A nanobody against a bacterial enoyl-ACP reductase-like protein

A lone tryptophan, set in a helix rich in alanine and other aliphatic residues, marks the site considered here on a bacterial enoyl-ACP reductase-like protein. Strands and loops complete the surface around the helix.

Target sequence: MTVSGGGAIVNVSSAAATLGSPGEYVHYAAAKGAVDTMTVGLSKEVGPAGIRVNAVAPGVIRTEFHADPERPDKLGPSTPLGRPGLPEEIAGAVAWLLSPDASYATGTVMRVAGGR

Starting nanobody: EVQLLESGGGLVQPGGSLRLSCAASGRTEGILLMGWFRQAPGKGREFVATIIVSNGRTYYGDSVKGRFTISRDNSKNTAYLQMNSLRAEDTAVYYCAALALEPYSEGLFVLEFYWGQGTQVTVSS

Folding the sequences together gives this model.
Amino acid sequence: MTVSGGGAIVNVSSAAATLGSPGEYVHYAAAKGAVDTMTVGLSKEVGPAGIRVNAVAPGVIRTEFHADPERPDKLGPSTPLGRPGLPEEIAGAVAWLLSPDASYATGTVMRVAGGR
Amino acid sequence: EVQLLESGGGLVQPGGSLRLSCAASGRTEGILLMGWFRQAPGKGREFVATIIVSNGRTYYGDSVKGRFTISRDNSKNTAYLQMNSLRAEDTAVYYCAALALEPYSEGLFVLEFYWGQGTQVTVSS
Repeated sequence: MTVSGGGAIVNVSSAAATLGSPGEYVHYAAAKGAVDTMTVGLSKEVGPAGIRVNAVAPGVIRTEFHADPERPDKLGPSTPLGRPGLPEEIAGAVAWLLSPDASYATGTVMRVAGGR
Repeated sequence: EVQLLESGGGLVQPGGSLRLSCAASGRTEGILLMGWFRQAPGKGREFVATIIVSNGRTYYGDSVKGRFTISRDNSKNTAYLQMNSLRAEDTAVYYCAALALEPYSEGLFVLEFYWGQGTQVTVSS
């Protein structure tokens, strides 16, 4: 999903796009891989116009919406940070990429996944 | 499934002030940040300000820093934009936006952006 404003676009991807998610959510991973490719391509097309295009790729995040409430607890300890992430940890990355503080960031898919 | 309703726009003289409000309804418990963007005639949408719901941290576009303040009422799912020292260049339709966490499929989630309908701000003498 995409937000655009003032020459900054942030797409929402997933760490699954680079990991492939074998045996679980291959369709989800494929769709997010397309988001990553579009992020890079569009950034090159619109960069000369001063428009930045980036993506945030979340990993395992603790939410109230999991159909399997054990999924974050199963996968989180396997990350290098040893825990699942929090939704606000993703929101912070999105806000930064939209802001002028990220003025030289374009074409990046920023993994926010605890090292995974 | 988040709806955003902006209010508070209008006509104001240069140097004046306005306060915009954005009330969120629907599945508001998943909202992670709220923000404001604006679009002047013939231009693209410009980032104005954001606030992160969990910790209140704010970010501003360079053109409004020091003049505009974003805030949120923690009890009402409402974000505000206090616009001071308004200039003709601030004339635009102002859009509220929210980033929300939504369930996608069994065991997955997505982050979705939601937009309001916009409220007109006109700065004219």

Residues are numbered sequentially along each chain, not by an antibody convention. In the starting design, the binder's first two complementarity-determining regions, CDR1 and CDR2, lie against the target helix spanning P87 to L98. CDR3 reaches from there to target Y28 and the loop carrying T63 and F65, while the framework meets the target's N-terminal segment and the far end of the helix. All structures are computed, and every effect on binding is judged from a prediction model's assessment of the interface rather than measured. The starting design serves as the first lead.

1. Y59I replaces a CDR2 tyrosine that rests against target A95 and S99. The mutant is predicted to bind far worse and is set aside. It cannot be placed on the target with confidence, so its contacts are unknown. A short, β-branched side chain plausibly fails to cover the end of the helix as the flat ring does.

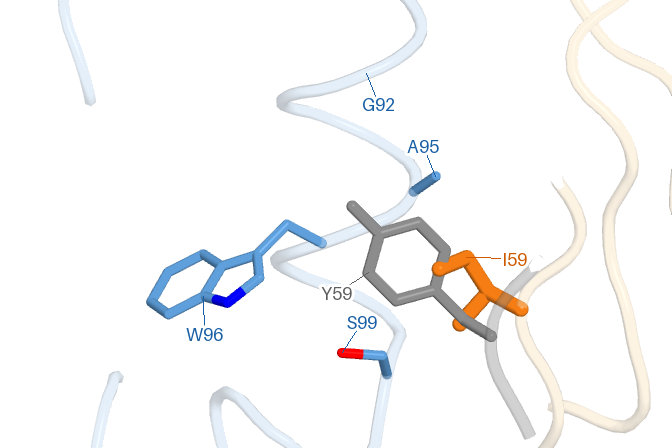
Y59I near target G92, A95, W96 and S99, with the old side chain in gray, the new one in orange and target residues in blue. Dashes in these pictures mark polar contacts in a single prediction; the text follows the consensus of the predictions, so the two can differ.

2. N55S in CDR2 and S105P in CDR3 alter two residues that have no persistent contact with the target. Predicted binding improves, and this mutant becomes the current lead. Neither new residue engages the target, but binder E106 now lies against target Y25 and binder F109 reaches target P58, while binder E112 leaves target M1. Proline may steady CDR3 in a useful shape, although the two replacements cannot be credited separately.

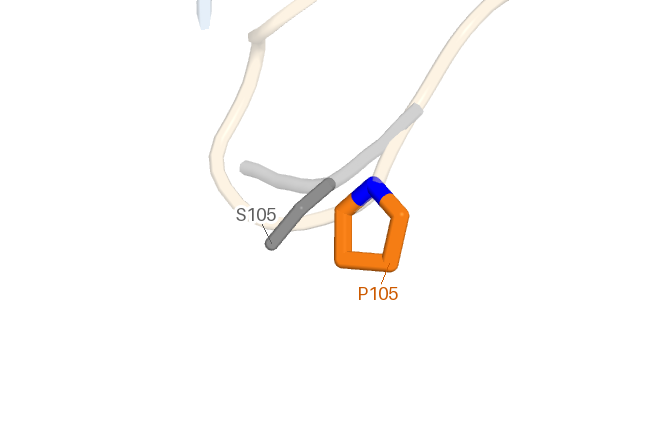
S105P, with no target residue near enough to be drawn.

3. F109Y adds a hydroxyl to a CDR3 residue that contacts target P58, I61 and T63 and hydrogen-bonds through its backbone to target Y28. The mutant is predicted to bind worse, so phenylalanine stays. Tyrosine keeps I61 and the bond to Y28 and adds a hydrogen bond to the backbone of target G59, but gives up P58 and T63. The new bond probably does not repay the lost packing and the cost of stripping water from the hydroxyl.

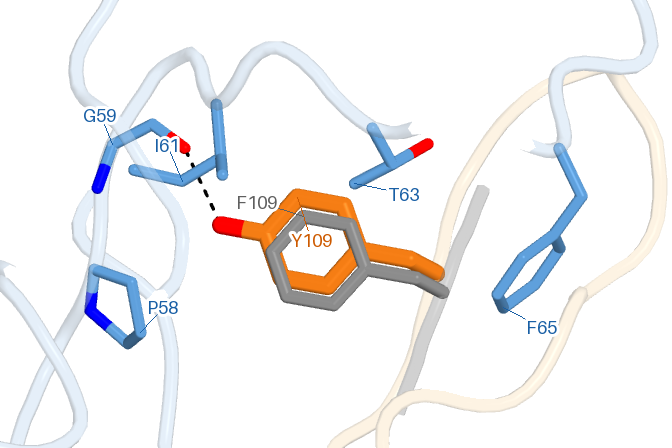
F109Y beside target P58, G59, I61, T63 and F65.

4. Y104L and L111S are made together in CDR3, where Y104 touches target Y28 and L111 sits against target V12 and I90. Binding is predicted to be far worse, and both are dropped. No reliable pose emerges. Serine would be a small, polar substitute between nonpolar strand and helix residues, but removing the ring at 104 may also contribute.

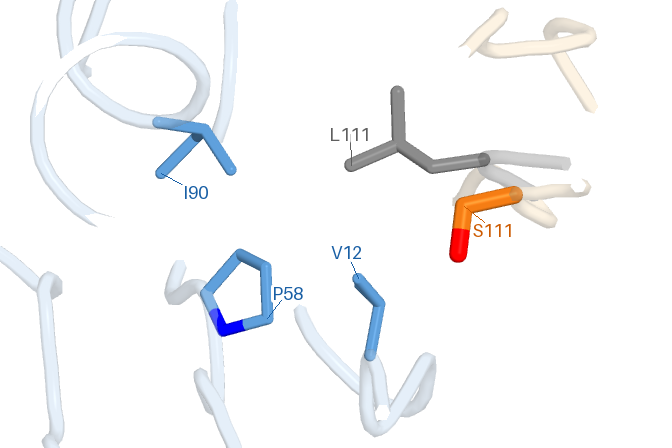
L111S with target V12, P58 and I90.

5. T50L changes a CDR2 residue that only grazes target A95 and L98, and L101F changes a CDR3 residue in contact with target T63, F65 and P87. The pair is predicted to bind worse and is not kept. L50 settles against A95 and L98, whereas F101 retains T63 and P87 but loses F65. That loss may outweigh the added packing, though this mutant alone cannot assign the cause.

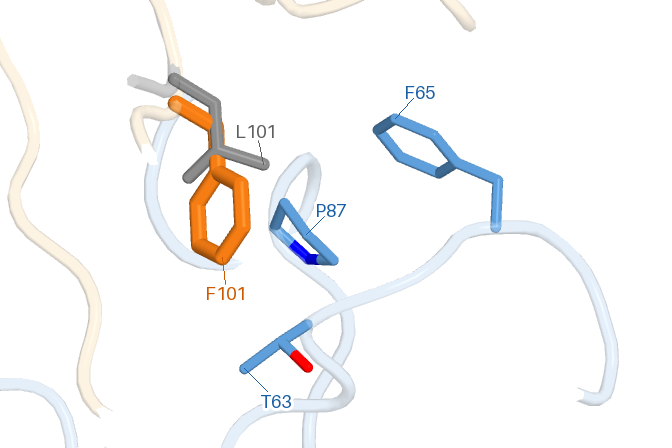
L101F among target T63, F65 and P87.

6. E102P and F109W both fall in CDR3. E102 brushes target F65, while F109 meets target P58, I61 and T63 and has its backbone bond to target Y28. The prediction is for worse binding, and the current lead stands. The binder shifts on the target, leaving P102 without a lasting partner and W109 only skimming Y28. The indole may be too large for the space, or proline may bend the loop unfavorably.

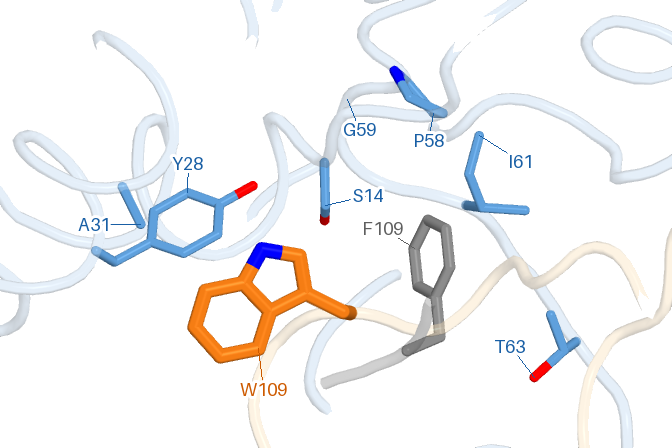
W109 of the F109W replacement, with target residues including Y28, P58, I61 and T63.

7. L99P replaces a leucine near the start of CDR3 that leans on target V94. This mutant is predicted to bind worse and is discarded. Proline makes no sustained contact, and farther along the loop binder L101 loses target T63 and F65. Some contacts appear in CDR1 and CDR2, but they apparently cannot offset a shorter side chain and a constrained backbone at the base of CDR3.

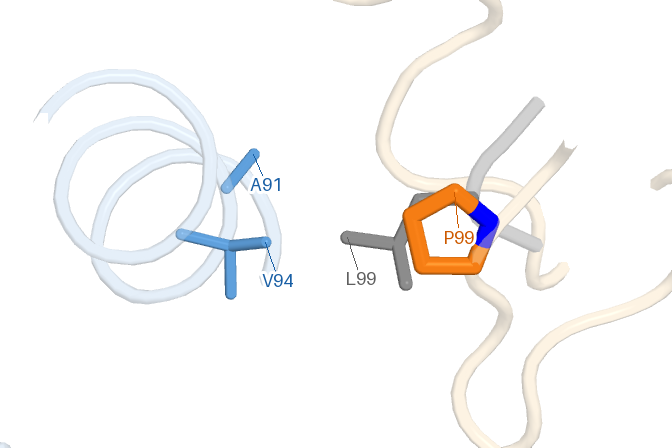
L99P opposite target A91 and V94.

8. Y104M exchanges the CDR3 tyrosine that lies against target Y28 for a flexible thioether. Worse binding is predicted, and tyrosine is retained. Methionine does not hold on to Y28, and no other contacts change. In this lead, the meeting of the two aromatic side chains seems to be worth something.

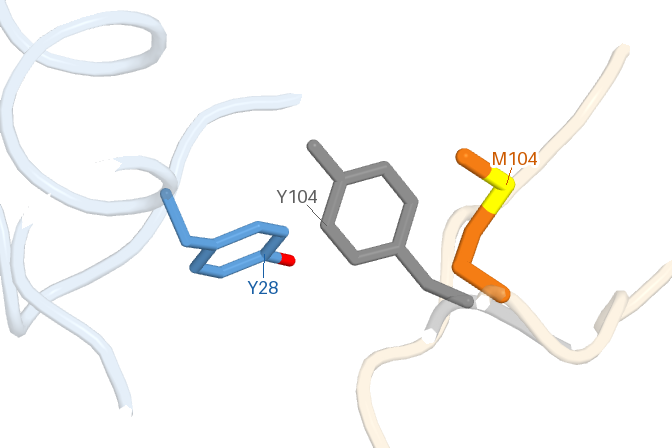
Y104M next to target Y28.

9. E106F replaces a CDR3 glutamate that touches target Y25 and hydrogen-bonds to it through the backbone. Predicted binding is essentially unchanged, so the current lead keeps glutamate. Phenylalanine preserves both interactions and also reaches target E24. A backbone bond can survive a change of side chain, which may explain why such different residues serve about equally.

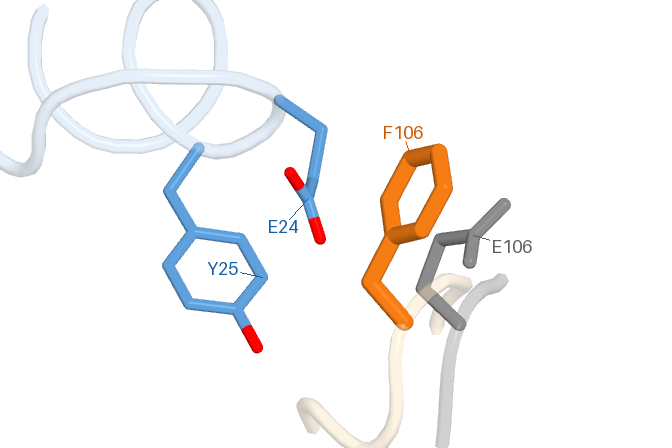
E106F alongside target E24 and Y25.

10. L101F is now made alone, at the leucine that contacts target T63, F65 and P87. The mutant is predicted to bind worse, and leucine stays. The ring gains target I61 but again loses F65, and binder F109 parts from target P58. The replacement is therefore unfavorable even without T50L, probably because a rigid ring fits this target loop less well than leucine does.

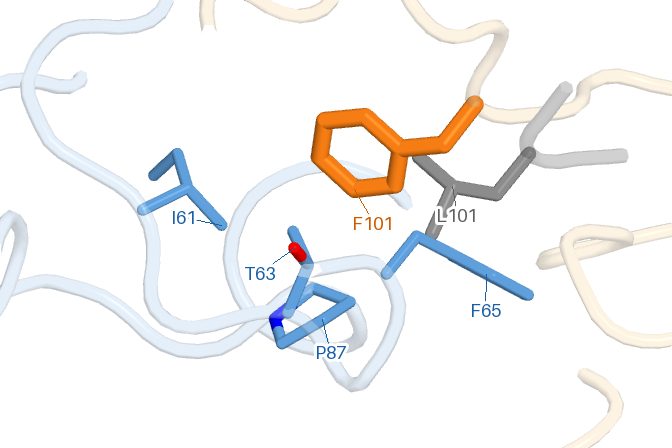
L101F with target I61, T63 and P87.

11. F109L puts an aliphatic side chain in place of the ring that meets target P58, I61 and T63. Predicted binding worsens, and the replacement is rejected. Leucine holds only T63, and the backbone bond to target Y28 disappears. Taken with the tyrosine mutant and, less directly, the tryptophan one, this suggests that the position suits a nonpolar ring of phenylalanine's size.

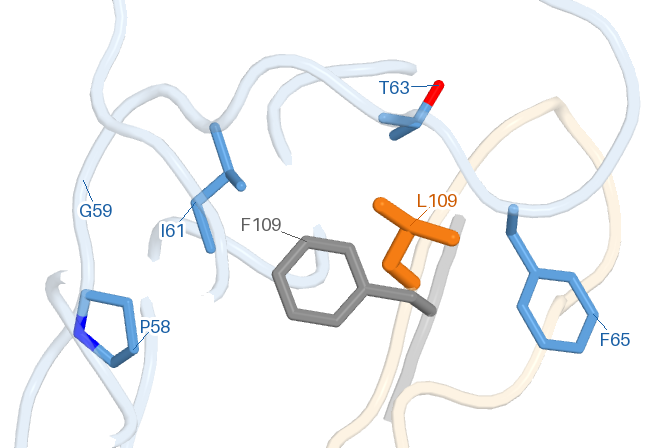
F109L near target P58, G59, I61, T63 and F65.

12. L99F enlarges the CDR3 leucine that touches target V94. The mutant is predicted to bind better and becomes the current lead. F99 spans target I90, A91 and V94, on neighboring turns of the helix. Meanwhile, binder Y104 and E106 lose their packing with target Y28 and Y25, and binder F109 loses its backbone bond to Y28. Broader nonpolar coverage of the helix appears to matter more than those interactions.

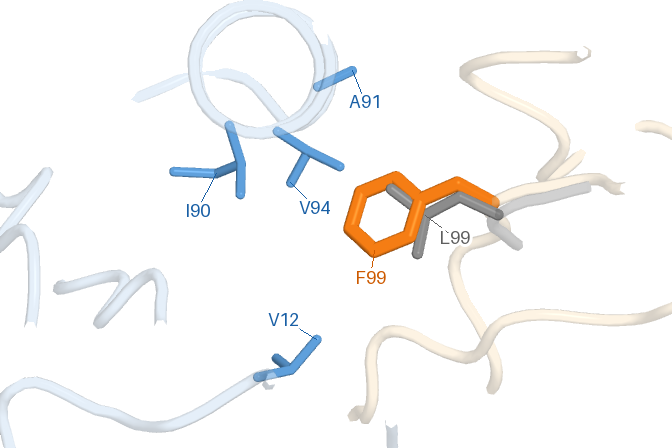
L99F facing target V12, I90, A91 and V94.

13. L33R introduces a charge in CDR1, where leucine lies against target V94 and A95. Far worse binding is predicted, and leucine remains. The model finds no dependable arrangement for the complex. The likely difficulty is that valine and alanine offer a long, charged side chain nothing to compensate for the water it would shed on burial.

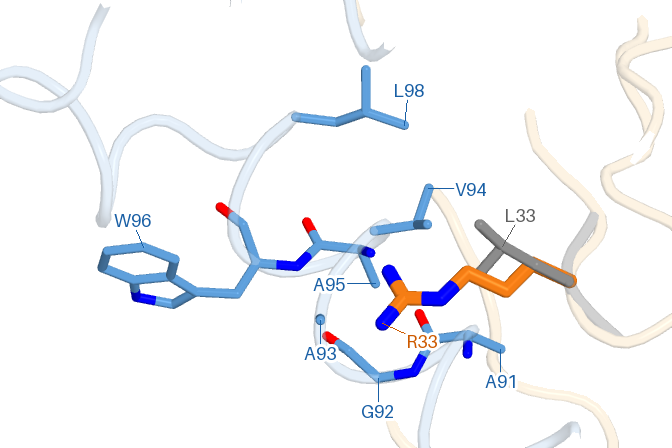
L33R laid onto the earlier design's pose, near target residues including A91, V94, A95 and L98.

14. F99I replaces the ring that covers target I90, A91 and V94. The mutant is predicted to bind far worse, leaving the current lead in place. Isoleucine keeps only V94, the pose moves, and framework residues R45 and E46 lose their hold on target G5 and G6, including a backbone hydrogen bond. Leucine, proline and isoleucine are all nonpolar, so the advantage of phenylalanine here probably lies in its reach and breadth.

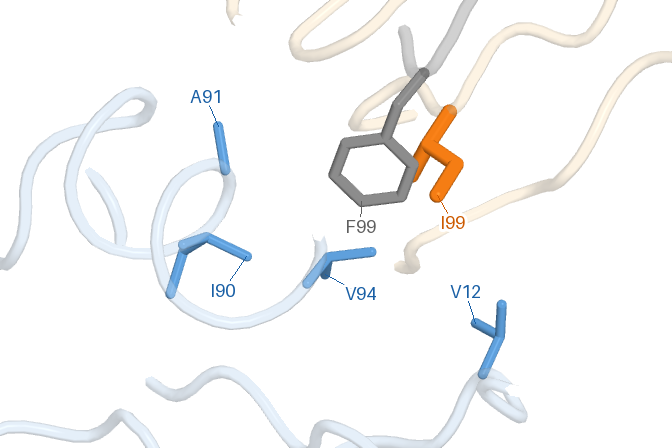
F99I with target V12, I90, A91 and V94.

15. Y59F removes the hydroxyl from a CDR2 residue now touching target A95, W96 and S99, while L101P replaces the CDR3 leucine against target T63, F65 and P87. Together they are predicted to bind worse, and neither is carried forward. F59 loses W96, and P101 retains only F65. Both positions cover less of the target, so either or both could be responsible.

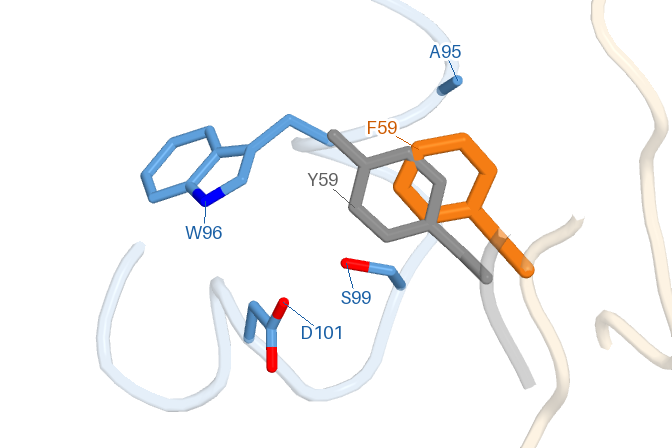
Y59F beside target A95, W96, S99 and D101.

16. L108F enlarges a CDR3 leucine that has no regular target partner in the current lead. The mutant is predicted to bind about as well and is not adopted. The ring makes only glancing contact with target F65, and binder F113 loses target T2. Extra bulk at 108 seems to find little to engage.

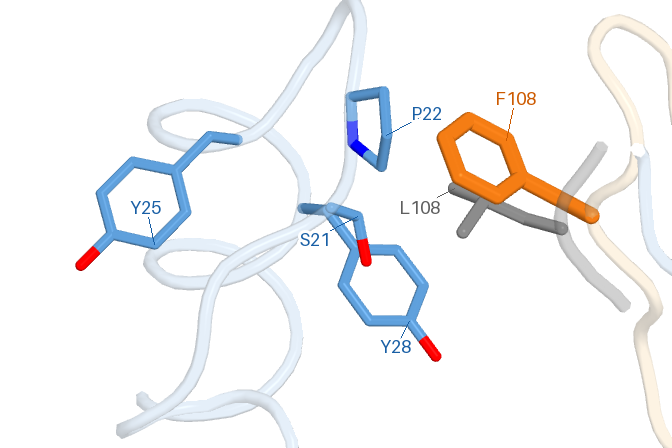
L108F near target S21, P22, Y25 and Y28.

17. L108G removes that same unengaged side chain, and L111F enlarges the CDR3 leucine that now touches only target I90. The mutant is predicted to bind better and takes over as the current lead. G108 forms a main-chain hydrogen bond with the backbone of target F65, and F111 contacts target V12, P58, P87 and I90, although some contacts with the target's N-terminal segment lapse. Glycine may let the backbone approach while the ring fills a nonpolar recess, but their contributions are not separated.

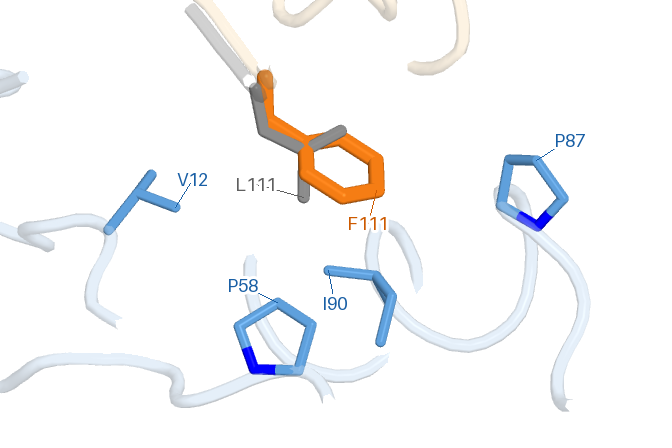
L111F among target V12, P58, P87 and I90.

Mutant 17 is the best design overall. It carries N55S, L99F, S105P, L108G and L111F, has a confidently modelled interface, and is predicted to bind far better than the starting nanobody.

Final sequence: EVQLLESGGGLVQPGGSLRLSCAASGRTEGILLMGWFRQAPGKGREFVATIIVSSGRTYYGDSVKGRFTISRDNSKNTAYLQMNSLRAEDTAVYYCAAFALEPYPEGGFVFEFYWGQGTQVTVSS

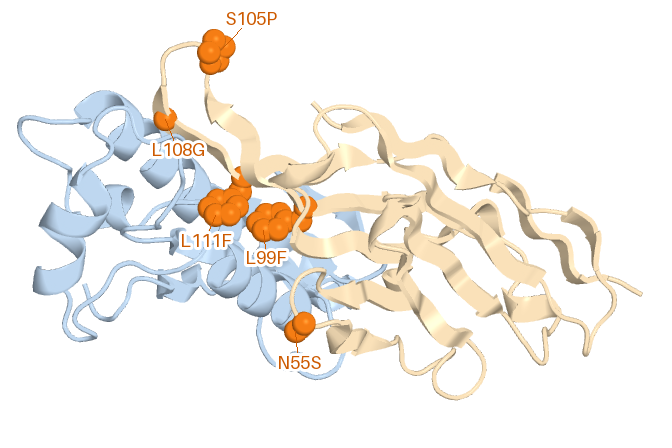
The whole final complex, with the target in pale blue, the binder in pale orange and side chains that differ from the start as orange spheres.

Against this target, the predictions favor broad nonpolar coverage of the helix. In the binder, that means phenylalanine at 99 across target I90, A91 and V94, leucine at 33 against target V94 and A95, and tyrosine at 59 beside target A95, W96 and S99. Binder L32, F37, F47 and F113 extend this surface, though no mutant tests them.

At the target loop bearing T63 and F65, the preference is for a matched shape, with leucine at binder position 101 and phenylalanine at 109. Phenylalanine at 111, between target V12, P58 and the helix, is favored jointly with glycine at 108, as is proline at 105 with serine at 55.

The predictions argue against arginine at 33, isoleucine at 59 or 99, proline at 99, phenylalanine at 101, and tyrosine or leucine at 109. Serine at 111 is also suspect, though it appears only in a double mutant. An aromatic ring at 106 or 108 brings no predicted gain, so added bulk is best reserved for places where the target offers a nonpolar surface with room to receive it.